An arginine near the C-terminal end of the target is the landmark of this site: in the starting design, an antibody light chain gathers around both its side chain and its backbone. The target is prefoldin subunit 6 from budding yeasts (Saccharomycetales), and the binder is an antibody Fv lying across its helices. Every structure and change in binding described here is computed, and none is measured.

Target sequence: MADLPAQYQSLQSELESFIIARQKLETQLQENKIVMDEFEQLVDETKVYKLTGNVLLPVEQDEARSNVEKRLEFIQSEITKCEKNIKQKQEELEKVRAEIIKMRG

Starting design: VH: QVQLQESGPGLVKPSETLSLTCTVSGFSVSLYLSHWVRQAPGKGLEWLGVIYYHGNTAYNTPFTSRLTISVDTSKNQFSLKLSSVTAADTAVYYCARYNLFVLDHWGQGTLVTVSS VL: EIVLTQSPDFQSVTPKEKVTITCRASQSVRSYLHWYQQKPDQSPKLLIKHASILESGIPSRFSGSGSGTDFTLTINSLEAEDAATYYCQQEYDDLSTFGQGTKLEIK

Computed backbone of the complex, before any changes:
Amino acid sequence: MADLPAQYQSLQSELESFIIARQKLETQLQENKIVMDEFEQLVDETKVYKLTGNVLLPVEQDEARSNVEKRLEFIQSEITKCEKNIKQKQEELEKVRAEIIKMRG
Amino acid sequence: QVQLQESGPGLVKPSETLSLTCTVSGFSVSLYLSHWVRQAPGKGLEWLGVIYYHGNTAYNTPFTSRLTISVDTSKNQFSLKLSSVTAADTAVYYCARYNLFVLDHWGQGTLVTVSS
Amino acid sequence: EIVLTQSPDFQSVTPKEKVTITCRASQSVRSYLHWYQQKPDQSPKLLIKHASILESGIPSRFSGSGSGTDFTLTINSLEAEDAATYYCQQEYDDLSTFGQGTKLEIK
């Protein structure tokens, strides 16, 4: 009863933490997308260089590109987890808000 | 720093739809509920409605057939549409943040005039 | 619909005076009654939340009291910058309402 407003605030604090975490991950996602776009441009230029005999550059670039791709997949997975947590906390907040209103009656 | 800013056309013709957007910064629209309030020139504050989490709304009774409030979490914005406007809808429109049963932050307001 | 009736509608006041504004609800809103200040050409600003809790940053000369149907906003020693219109608002049910407002002017 007296704990419902405190429970609401606690849930809101948890929700804020997930929103902040999601925003940080979104920033990281955009940064890594820029890096991936740069690798795609570099690989195209290096393909011409490969045909002239420089094999070592393509191997190093392929490994770096794969590492960025894996990091993009991980970041997207973590964003998805944050979005599920955000939705769940919003549902909990709405239930507690409705209970506070019901107890007024 | 928490900020809300209303935007939209300042002049709307009778019978058309009034459309406003509230852009917020310093907080997420996903974290707080969002309200619209208006004030006709020289008159008092009139509560219009609220949008809850997951898109449910509650509107002041006279507006239930004409008012739509929506949220766009990707843009950190929420919006108001009021259809079939008349001169009686001329007012300053405010968006406001709801935090635990109180409107703790308000936009600066935007005047919308309904005139032919 | 819960109707909030403020008194007075208008008051001309002298600096340093104690000013009292009332708000009466048509049915009990318990403590879910808030006070806002609106200066000319500005948006409303929260003063008092939940009948009696002063919002952060608001001068201590402002106070609120009451519960149920009868509420009071008090300005203990009026300053010139307090010339404004004051509104009460209830958030007791899903359909919020405002009082009609009380305008304070400086003599």

Numbering runs sequentially along each chain and follows no antibody scheme. Binder residues are marked heavy or light, and all others belong to the target. Each candidate is built on the template, the best design so far, and compared with it.

## Candidate 1: heavy 52, light 92

The edits are heavy tyrosine 52 to phenylalanine and light tyrosine 92 to methionine. The first tyrosine rests against target Glu94 and Arg97, while the second lies against and hydrogen-bonds to Arg104, the landmark arginine. Predicted binding is reduced. No reliable pose emerges, so the cost could lie in the lost heavy-chain hydroxyl, the lost light-chain ring or both.

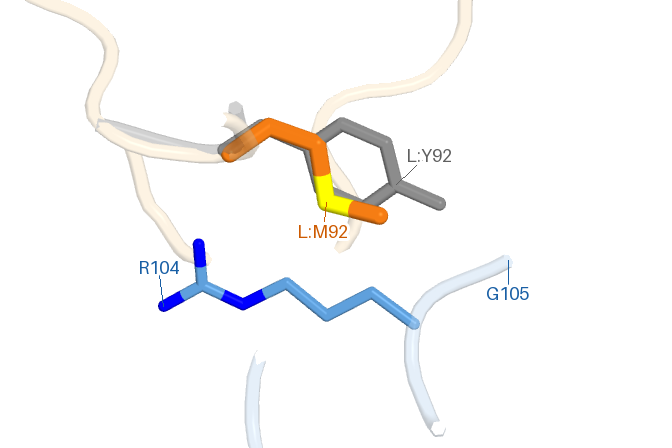
Light tyrosine 92 to methionine, overlaid on the template pose, with the old side chain gray, the new one orange and target Arg104 and Gly105 blue. Throughout, dashed lines are the polar contacts of just the one model drawn; only those that persist from model to model count as bonds in the text.

## Candidate 2: heavy 33, light 94

Heavy leucine 33 to tryptophan enlarges a residue that only grazes target Arg97, and light aspartate 94 to methionine replaces one that forms a salt bridge with it. Computed binding goes down. The new geometry is uncertain, but removing a negative charge beside an arginine is a plausible cause.

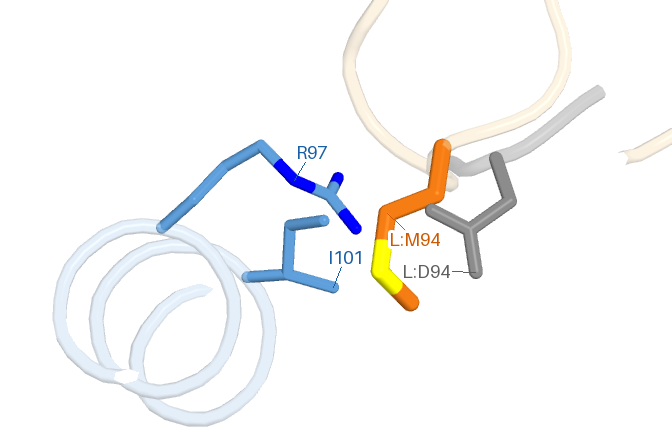
Light aspartate 94 to methionine, overlaid on the template pose near target Arg97 and Ile101.

## Candidate 3: heavy 31

The single edit is heavy leucine 31 to phenylalanine. The leucine nestles among target Gln12, Leu15, Glu16 and Ile19, with its backbone hydrogen-bonded to Gln12. The edit is predicted to diminish binding. The ring cannot be placed with confidence, though it may be too large or rigid for this stretch of helix.

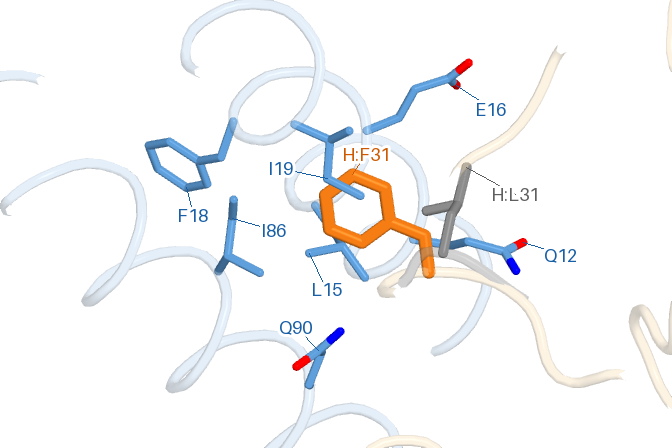
Heavy leucine 31 to phenylalanine, overlaid on the template pose among target Gln12, Leu15, Glu16 and Ile19.

## Candidate 4: heavy 52 and 99

Heavy tyrosine 52 to arginine replaces the ring beside target Glu94 and Arg97, and heavy asparagine 99 to glutamine lengthens a side chain that scarcely reaches Gln12. The modelled interaction gets much stronger, and this becomes the template.

Heavy Gln99 now hydrogen-bonds to Gln12, probably thanks to its extra methylene, whereas heavy Arg52 brings a like charge close to Arg97. Elsewhere, Arg97 gains a hydrogen bond from heavy Tyr98 and a salt bridge from light Glu91 but loses contact with heavy Phe101. Heavy Leu100 reaches Pro5, and heavy His54 leaves target Glu91. The glutamine looks the more helpful edit, although this pair cannot establish that.

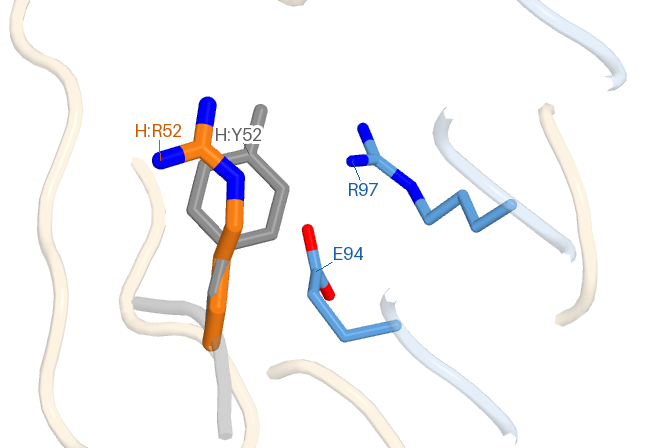
Heavy tyrosine 52 to arginine, beside target Glu94 and Arg97.

## Candidate 5: heavy 98, light 32

This candidate pairs heavy tyrosine 98 to lysine with light tyrosine 32 to arginine. The old residues hydrogen-bond to target Arg97 and lean on Arg104, respectively. The modelled interface deteriorates sharply, leaving no dependable pose. Each edit puts a positive charge next to a target arginine, so repulsion is the likely reason.

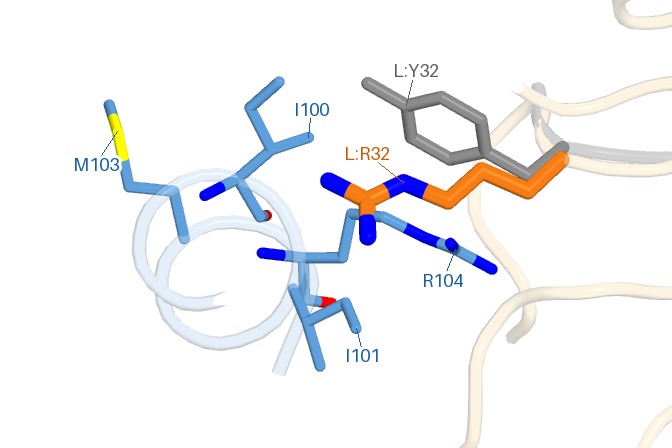
Light tyrosine 32 to arginine, overlaid on the template pose near target Ile100, Ile101, Met103 and Arg104.

## Candidate 6: heavy 52, light 32 and 91

The edits are heavy arginine 52 to glycine, light tyrosine 32 to aspartate and light glutamate 91 to valine. Heavy Arg52 sits near target Arg97 and light Tyr32 against Arg104, while light Glu91 pairs with Arg97 and bonds through its backbone to Arg104. Predicted binding is greatly reduced. The new contacts are unresolved; losing the glutamate's charge may contribute, as may the loss of side-chain bulk.

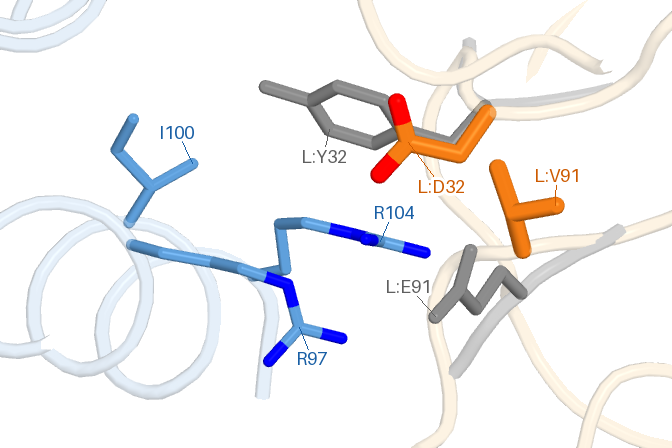
Light glutamate 91 to valine and light tyrosine 32 to aspartate, overlaid on the template pose with target Arg97, Ile100 and Arg104.

## Candidate 7: heavy 53, light 32 and 91

Heavy tyrosine 53 to glutamine replaces a residue that hydrogen-bonds to target Tyr8 and covers Gln90 and Leu93. With it come light tyrosine 32 to asparagine, beside Arg104, and light glutamate 91 to histidine, between Arg97 and Arg104. Computed binding goes down steeply, and no trustworthy pose results. Giving up a ring that spans the helices along with a salt bridge could explain the drop.

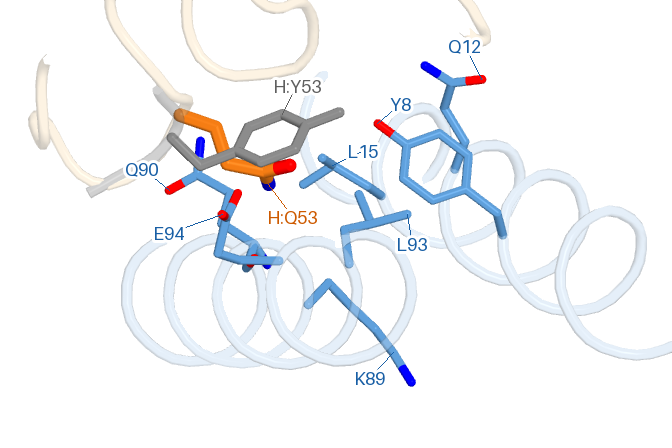
Heavy tyrosine 53 to glutamine, overlaid on the template pose near target Tyr8, Gln90, Leu93 and Glu94.

## Candidate 8: heavy 28 and 101

Heavy serine 28 to asparagine alters a contact with target Ile19, and heavy phenylalanine 101 to isoleucine alters one with Ile100, Ile101 and Arg104. Together they are predicted to diminish binding severely. With the pose uncertain, one possibility is that a smaller, branched side chain cannot cover the hydrophobic patch as the flat ring does.

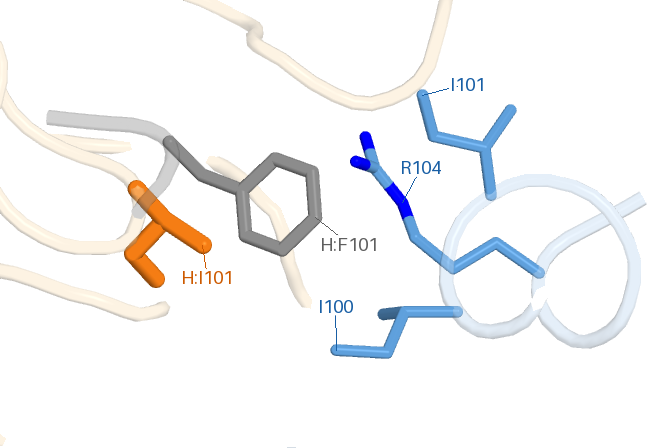
Heavy phenylalanine 101 to isoleucine, overlaid on the template pose against target Ile100, Ile101 and Arg104.

## Candidate 9: heavy 98

Heavy tyrosine 98 to glutamate changes a hydrogen-bond partner of target Arg97. The modelled interface improves, and the edit joins the template. Heavy Glu98 forms a salt bridge with Arg97, while heavy Phe101 regains contact with that arginine and heavy His54 with target Glu91. Charge complementarity is the likely reason, consistent with the poor showing of the candidate carrying lysine here.

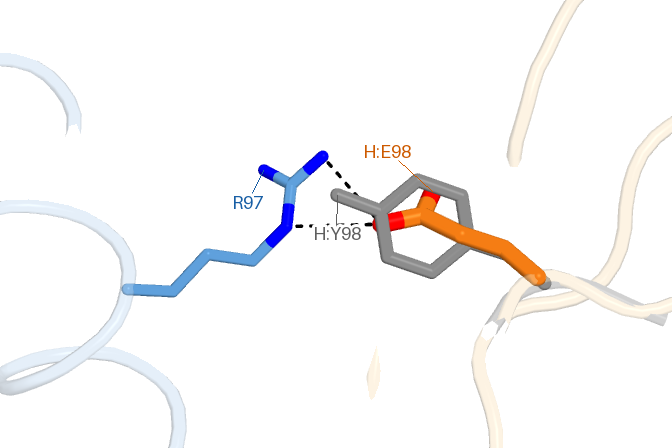
Heavy tyrosine 98 to glutamate, beside target Arg97.

## Candidate 10: heavy 53 and 100

Here heavy tyrosine 53 to serine accompanies heavy leucine 100 to tyrosine. In the template, heavy Tyr53 engages target Tyr8, Gln90, Leu93 and Glu94, and heavy Leu100 touches Pro5, Tyr8 and Ile100. The modelled interaction gets weaker.

Heavy Tyr100 keeps the leucine's partners, but heavy Ser53 retains only Gln90, which suggests that the missing ring is the greater cost. Heavy Leu31 also loses its hydrogen bond to Gln12, and heavy His54 its contact with target Glu91. A new salt bridge from heavy Arg52 to Glu94 apparently fails to compensate.

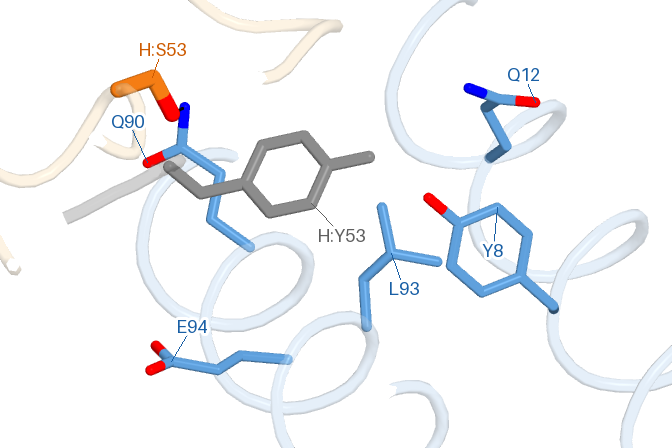
Heavy tyrosine 53 to serine, with target Tyr8, Gln12, Gln90, Leu93 and Glu94.

## Candidate 11: heavy 100 and 101

Two neighbors in CDR-H3 grow: heavy leucine 100 to phenylalanine and heavy phenylalanine 101 to tryptophan. The first position meets target Pro5, Tyr8 and Ile100, and the second Arg97, Ile100, Ile101 and Arg104. Predicted binding is reduced by a wide margin. Both keep their partners, except that heavy Trp101 loses Arg104. Crowding is possible, but the contacts alone do not explain so large a fall.

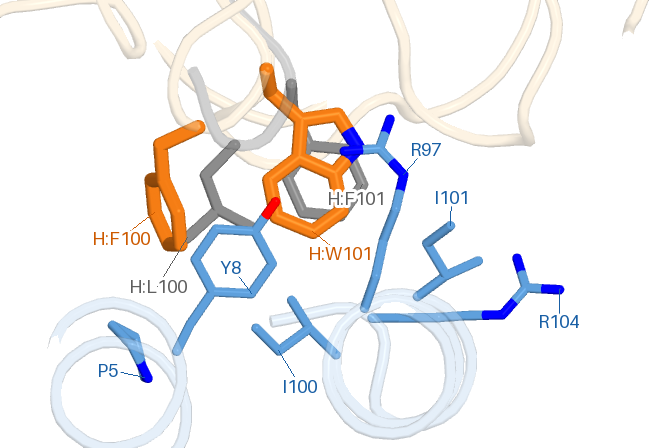
Heavy leucine 100 to phenylalanine and heavy phenylalanine 101 to tryptophan, with target Pro5, Tyr8, Arg97, Ile100, Ile101 and Arg104.

## Candidate 12: heavy 31, 54 and 101

Heavy leucine 31 to lysine falls against target Leu15 and Ile19, heavy histidine 54 to asparagine against Gln90 and Glu91, and heavy phenylalanine 101 to aspartate on the patch around Ile100 and Ile101. The modelled interface deteriorates badly, and the complex cannot be posed reliably. Two hydrophobic contacts become charged, which probably carries a heavy penalty for shedding water.

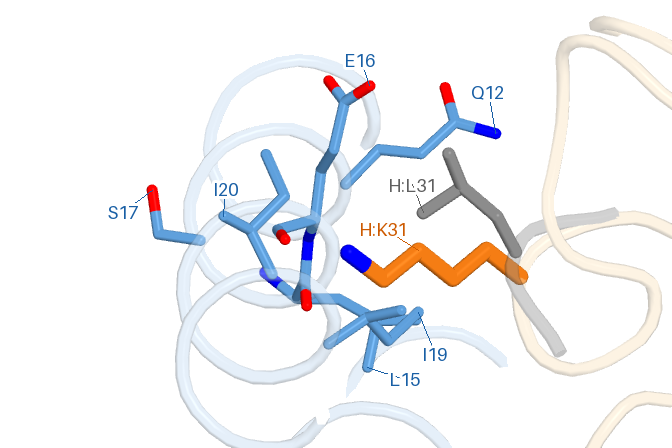
Heavy leucine 31 to lysine, overlaid on the template pose near target Gln12, Leu15, Glu16 and Ile19.

## Candidate 13: heavy 52

Heavy arginine 52 to tyrosine restores the starting residue, removing a positive charge close to target Arg97. Predicted binding is essentially unchanged, and the template keeps its arginine. Heavy Tyr52 only brushes Glu94 and Arg97. Since the two residues are about interchangeable here, the gain in candidate 4 probably comes mainly from heavy Gln99.

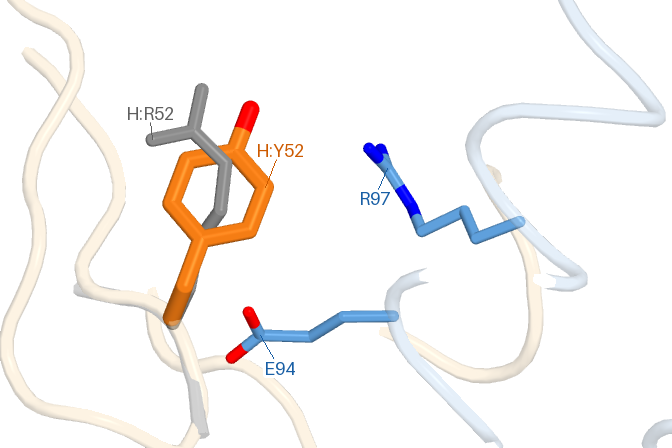
Heavy arginine 52 to tyrosine, beside target Glu94 and Arg97.

## Candidate 14: heavy 53 and 99, light 30

The edits are heavy tyrosine 53 to isoleucine, heavy glutamine 99 to histidine and light arginine 30 to glutamine. The old side chains hydrogen-bond, in that order, to target Tyr8, Gln12 and the backbone of Met103 and Arg104. Computed binding goes down.

Those bonds all disappear, a likely cause that cannot be pinned on one edit. Heavy Ile53 holds Gln90 and Glu94 but not Leu93, heavy His99 hardly meets the target, and light Gln30 merely rests on Arg104. Heavy Leu100 also slips off Pro5 and Ile100, while heavy Tyr32 picks up Gln12.

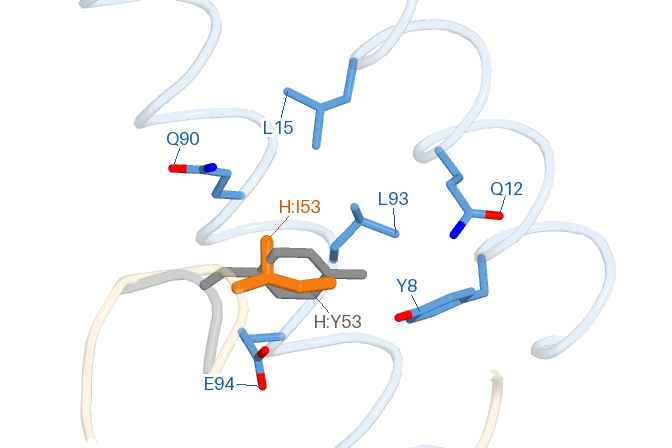
Heavy tyrosine 53 to isoleucine, with target Tyr8, Gln90, Leu93 and Glu94.

## Candidate 15: heavy 52, light 32

Heavy arginine 52 to tyrosine, near target Arg97, is combined with light tyrosine 32 to asparagine, where the ring lies against Arg104. Computed binding stays about level, and the template stands. Light Asn32 both touches and hydrogen-bonds to Arg104, perhaps making up for the ring. Heavy Tyr52 again makes little contact, and heavy His54 gains a hydrogen bond to Glu94.

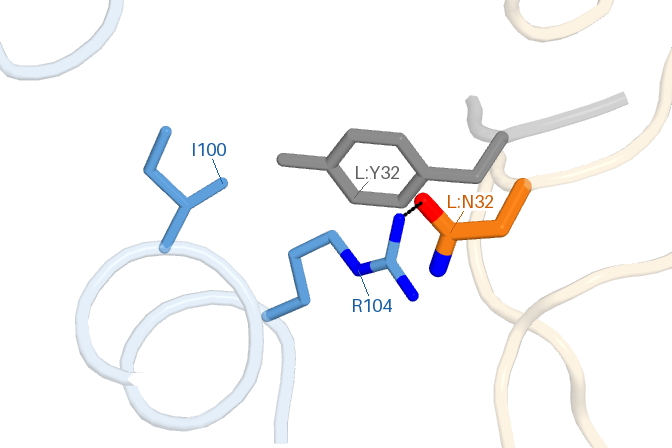
Light tyrosine 32 to asparagine, beside target Ile100 and Arg104.

## Candidate 16: light 32

Light tyrosine 32 to phenylalanine removes just the hydroxyl from the ring against target Arg104. The modelled interaction gets weaker. The ring now contacts Ile100 instead, and Arg104 loses both its contact with heavy Phe101 and its hydrogen bond to the backbone of light Glu91. Given that asparagine is tolerated, a polar group here may help hold the arginine in place.

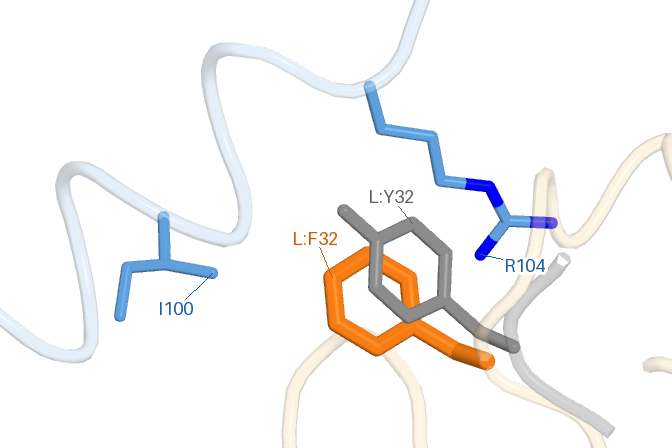
Light tyrosine 32 to phenylalanine, beside target Ile100 and Arg104.

## Candidate 17: heavy 31, 33 and 101

This candidate combines heavy leucine 31 to phenylalanine, heavy leucine 33 to tryptophan and heavy phenylalanine 101 to tyrosine. The old residues sit, respectively, on the target surface around Leu15, on Arg97 and on the patch around Ile100. The set is predicted to diminish binding greatly, and yields no credible pose. The first edit is unfavorable alone in candidate 3, and further bulk may compound the misfit.

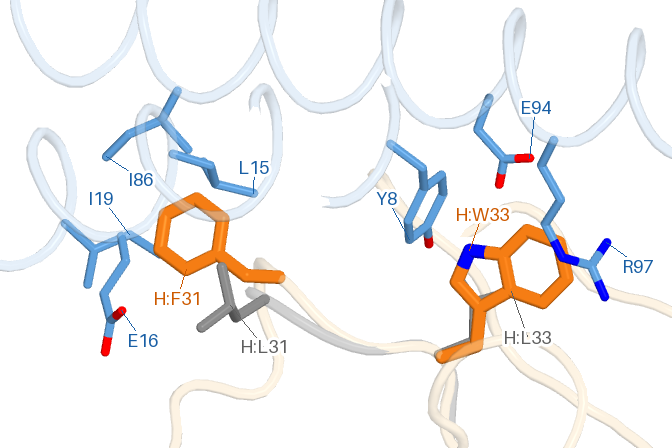
Heavy leucine 31 to phenylalanine and heavy leucine 33 to tryptophan, overlaid on the template pose with target Leu15, Ile19, Glu94 and Arg97.

## Candidate 18: heavy 30, 52 and 54

The edits are heavy serine 30 to arginine, heavy arginine 52 to tyrosine and heavy histidine 54 to serine. Heavy Ser30 bonds through its backbone to target Gln90, heavy Arg52 lies near Arg97, and heavy His54 touches target Gln90 and Glu91. Predicted binding is improved, and all three edits are kept.

Heavy Arg30 preserves the backbone bond, lies along Ile86 and forms a salt bridge with Glu83, despite approaching Arg22. Heavy Tyr52 rests on Glu94, which heavy Ser54 hydrogen-bonds through both side chain and backbone. Either set of new contacts could account for the gain.

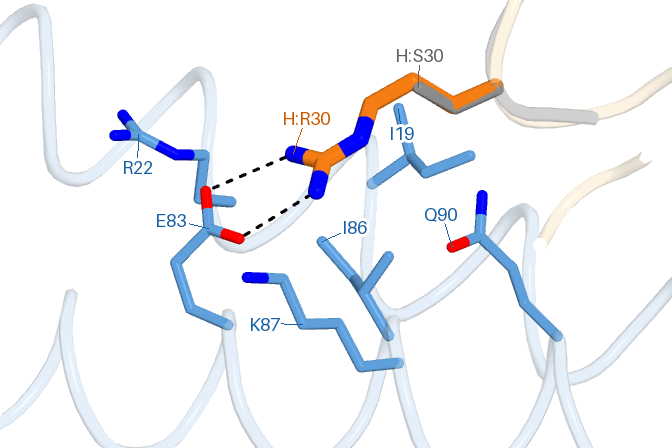
Heavy serine 30 to arginine, with target Arg22, Glu83, Ile86 and Gln90.

## What the predictions favor

Candidate 18 is the best design overall, with predicted binding much improved over the start. Its net edits are all in the heavy chain: serine 30 to arginine, histidine 54 to serine, tyrosine 98 to glutamate and asparagine 99 to glutamine.

Final design: VH: QVQLQESGPGLVKPSETLSLTCTVSGFSVRLYLSHWVRQAPGKGLEWLGVIYYSGNTAYNTPFTSRLTISVDTSKNQFSLKLSSVTAADTAVYYCAREQLFVLDHWGQGTLVTVSS VL: EIVLTQSPDFQSVTPKEKVTITCRASQSVRSYLHWYQQKPDQSPKLLIKHASILESGIPSRFSGSGSGTDFTLTINSLEAEDAATYYCQQEYDDLSTFGQGTKLEIK

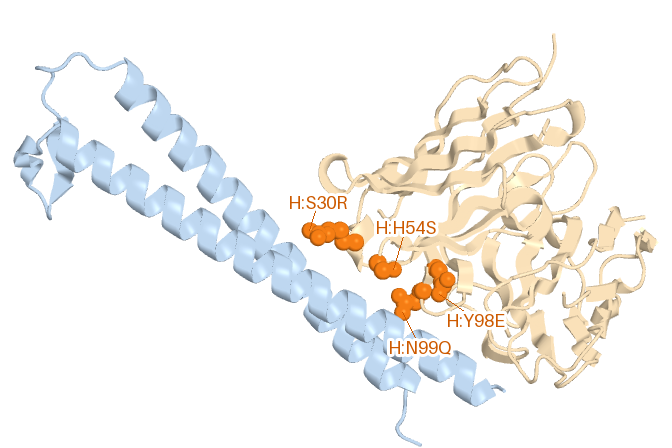
The whole final complex, with the target pale blue, the binder pale orange and side chains that differ from the start as orange spheres.

The predictions favor acidic partners for the two central target arginines: heavy Glu98 and light Asp94 at Arg97, and light Glu91, which ends up paired with Arg104. Around Arg104 they also favor light Tyr92, light Arg30 reaching the target backbone, and a side chain with a polar group, tyrosine or asparagine, at light 32.

The nonpolar surfaces appear to need a close fit, supplied by heavy Leu31 at Leu15 and Ile19, heavy Tyr53 between Tyr8 and Leu93, and heavy Leu100 and Phe101 around Ile100. The favored polar contacts are heavy Gln99 to Gln12, heavy Arg30 to Glu83 and heavy Ser54 to Glu94, though none is tested alone. Heavy 52 accepts either tyrosine or arginine.

The predictions disfavor phenylalanine at heavy 31 or light 32. On the less direct evidence of combined edits, they also argue against positive charge at heavy 98 and light 32, removing the light-chain acids, shrinking heavy Tyr53 or Phe101, and adding bulk or charge at the hydrophobic contacts.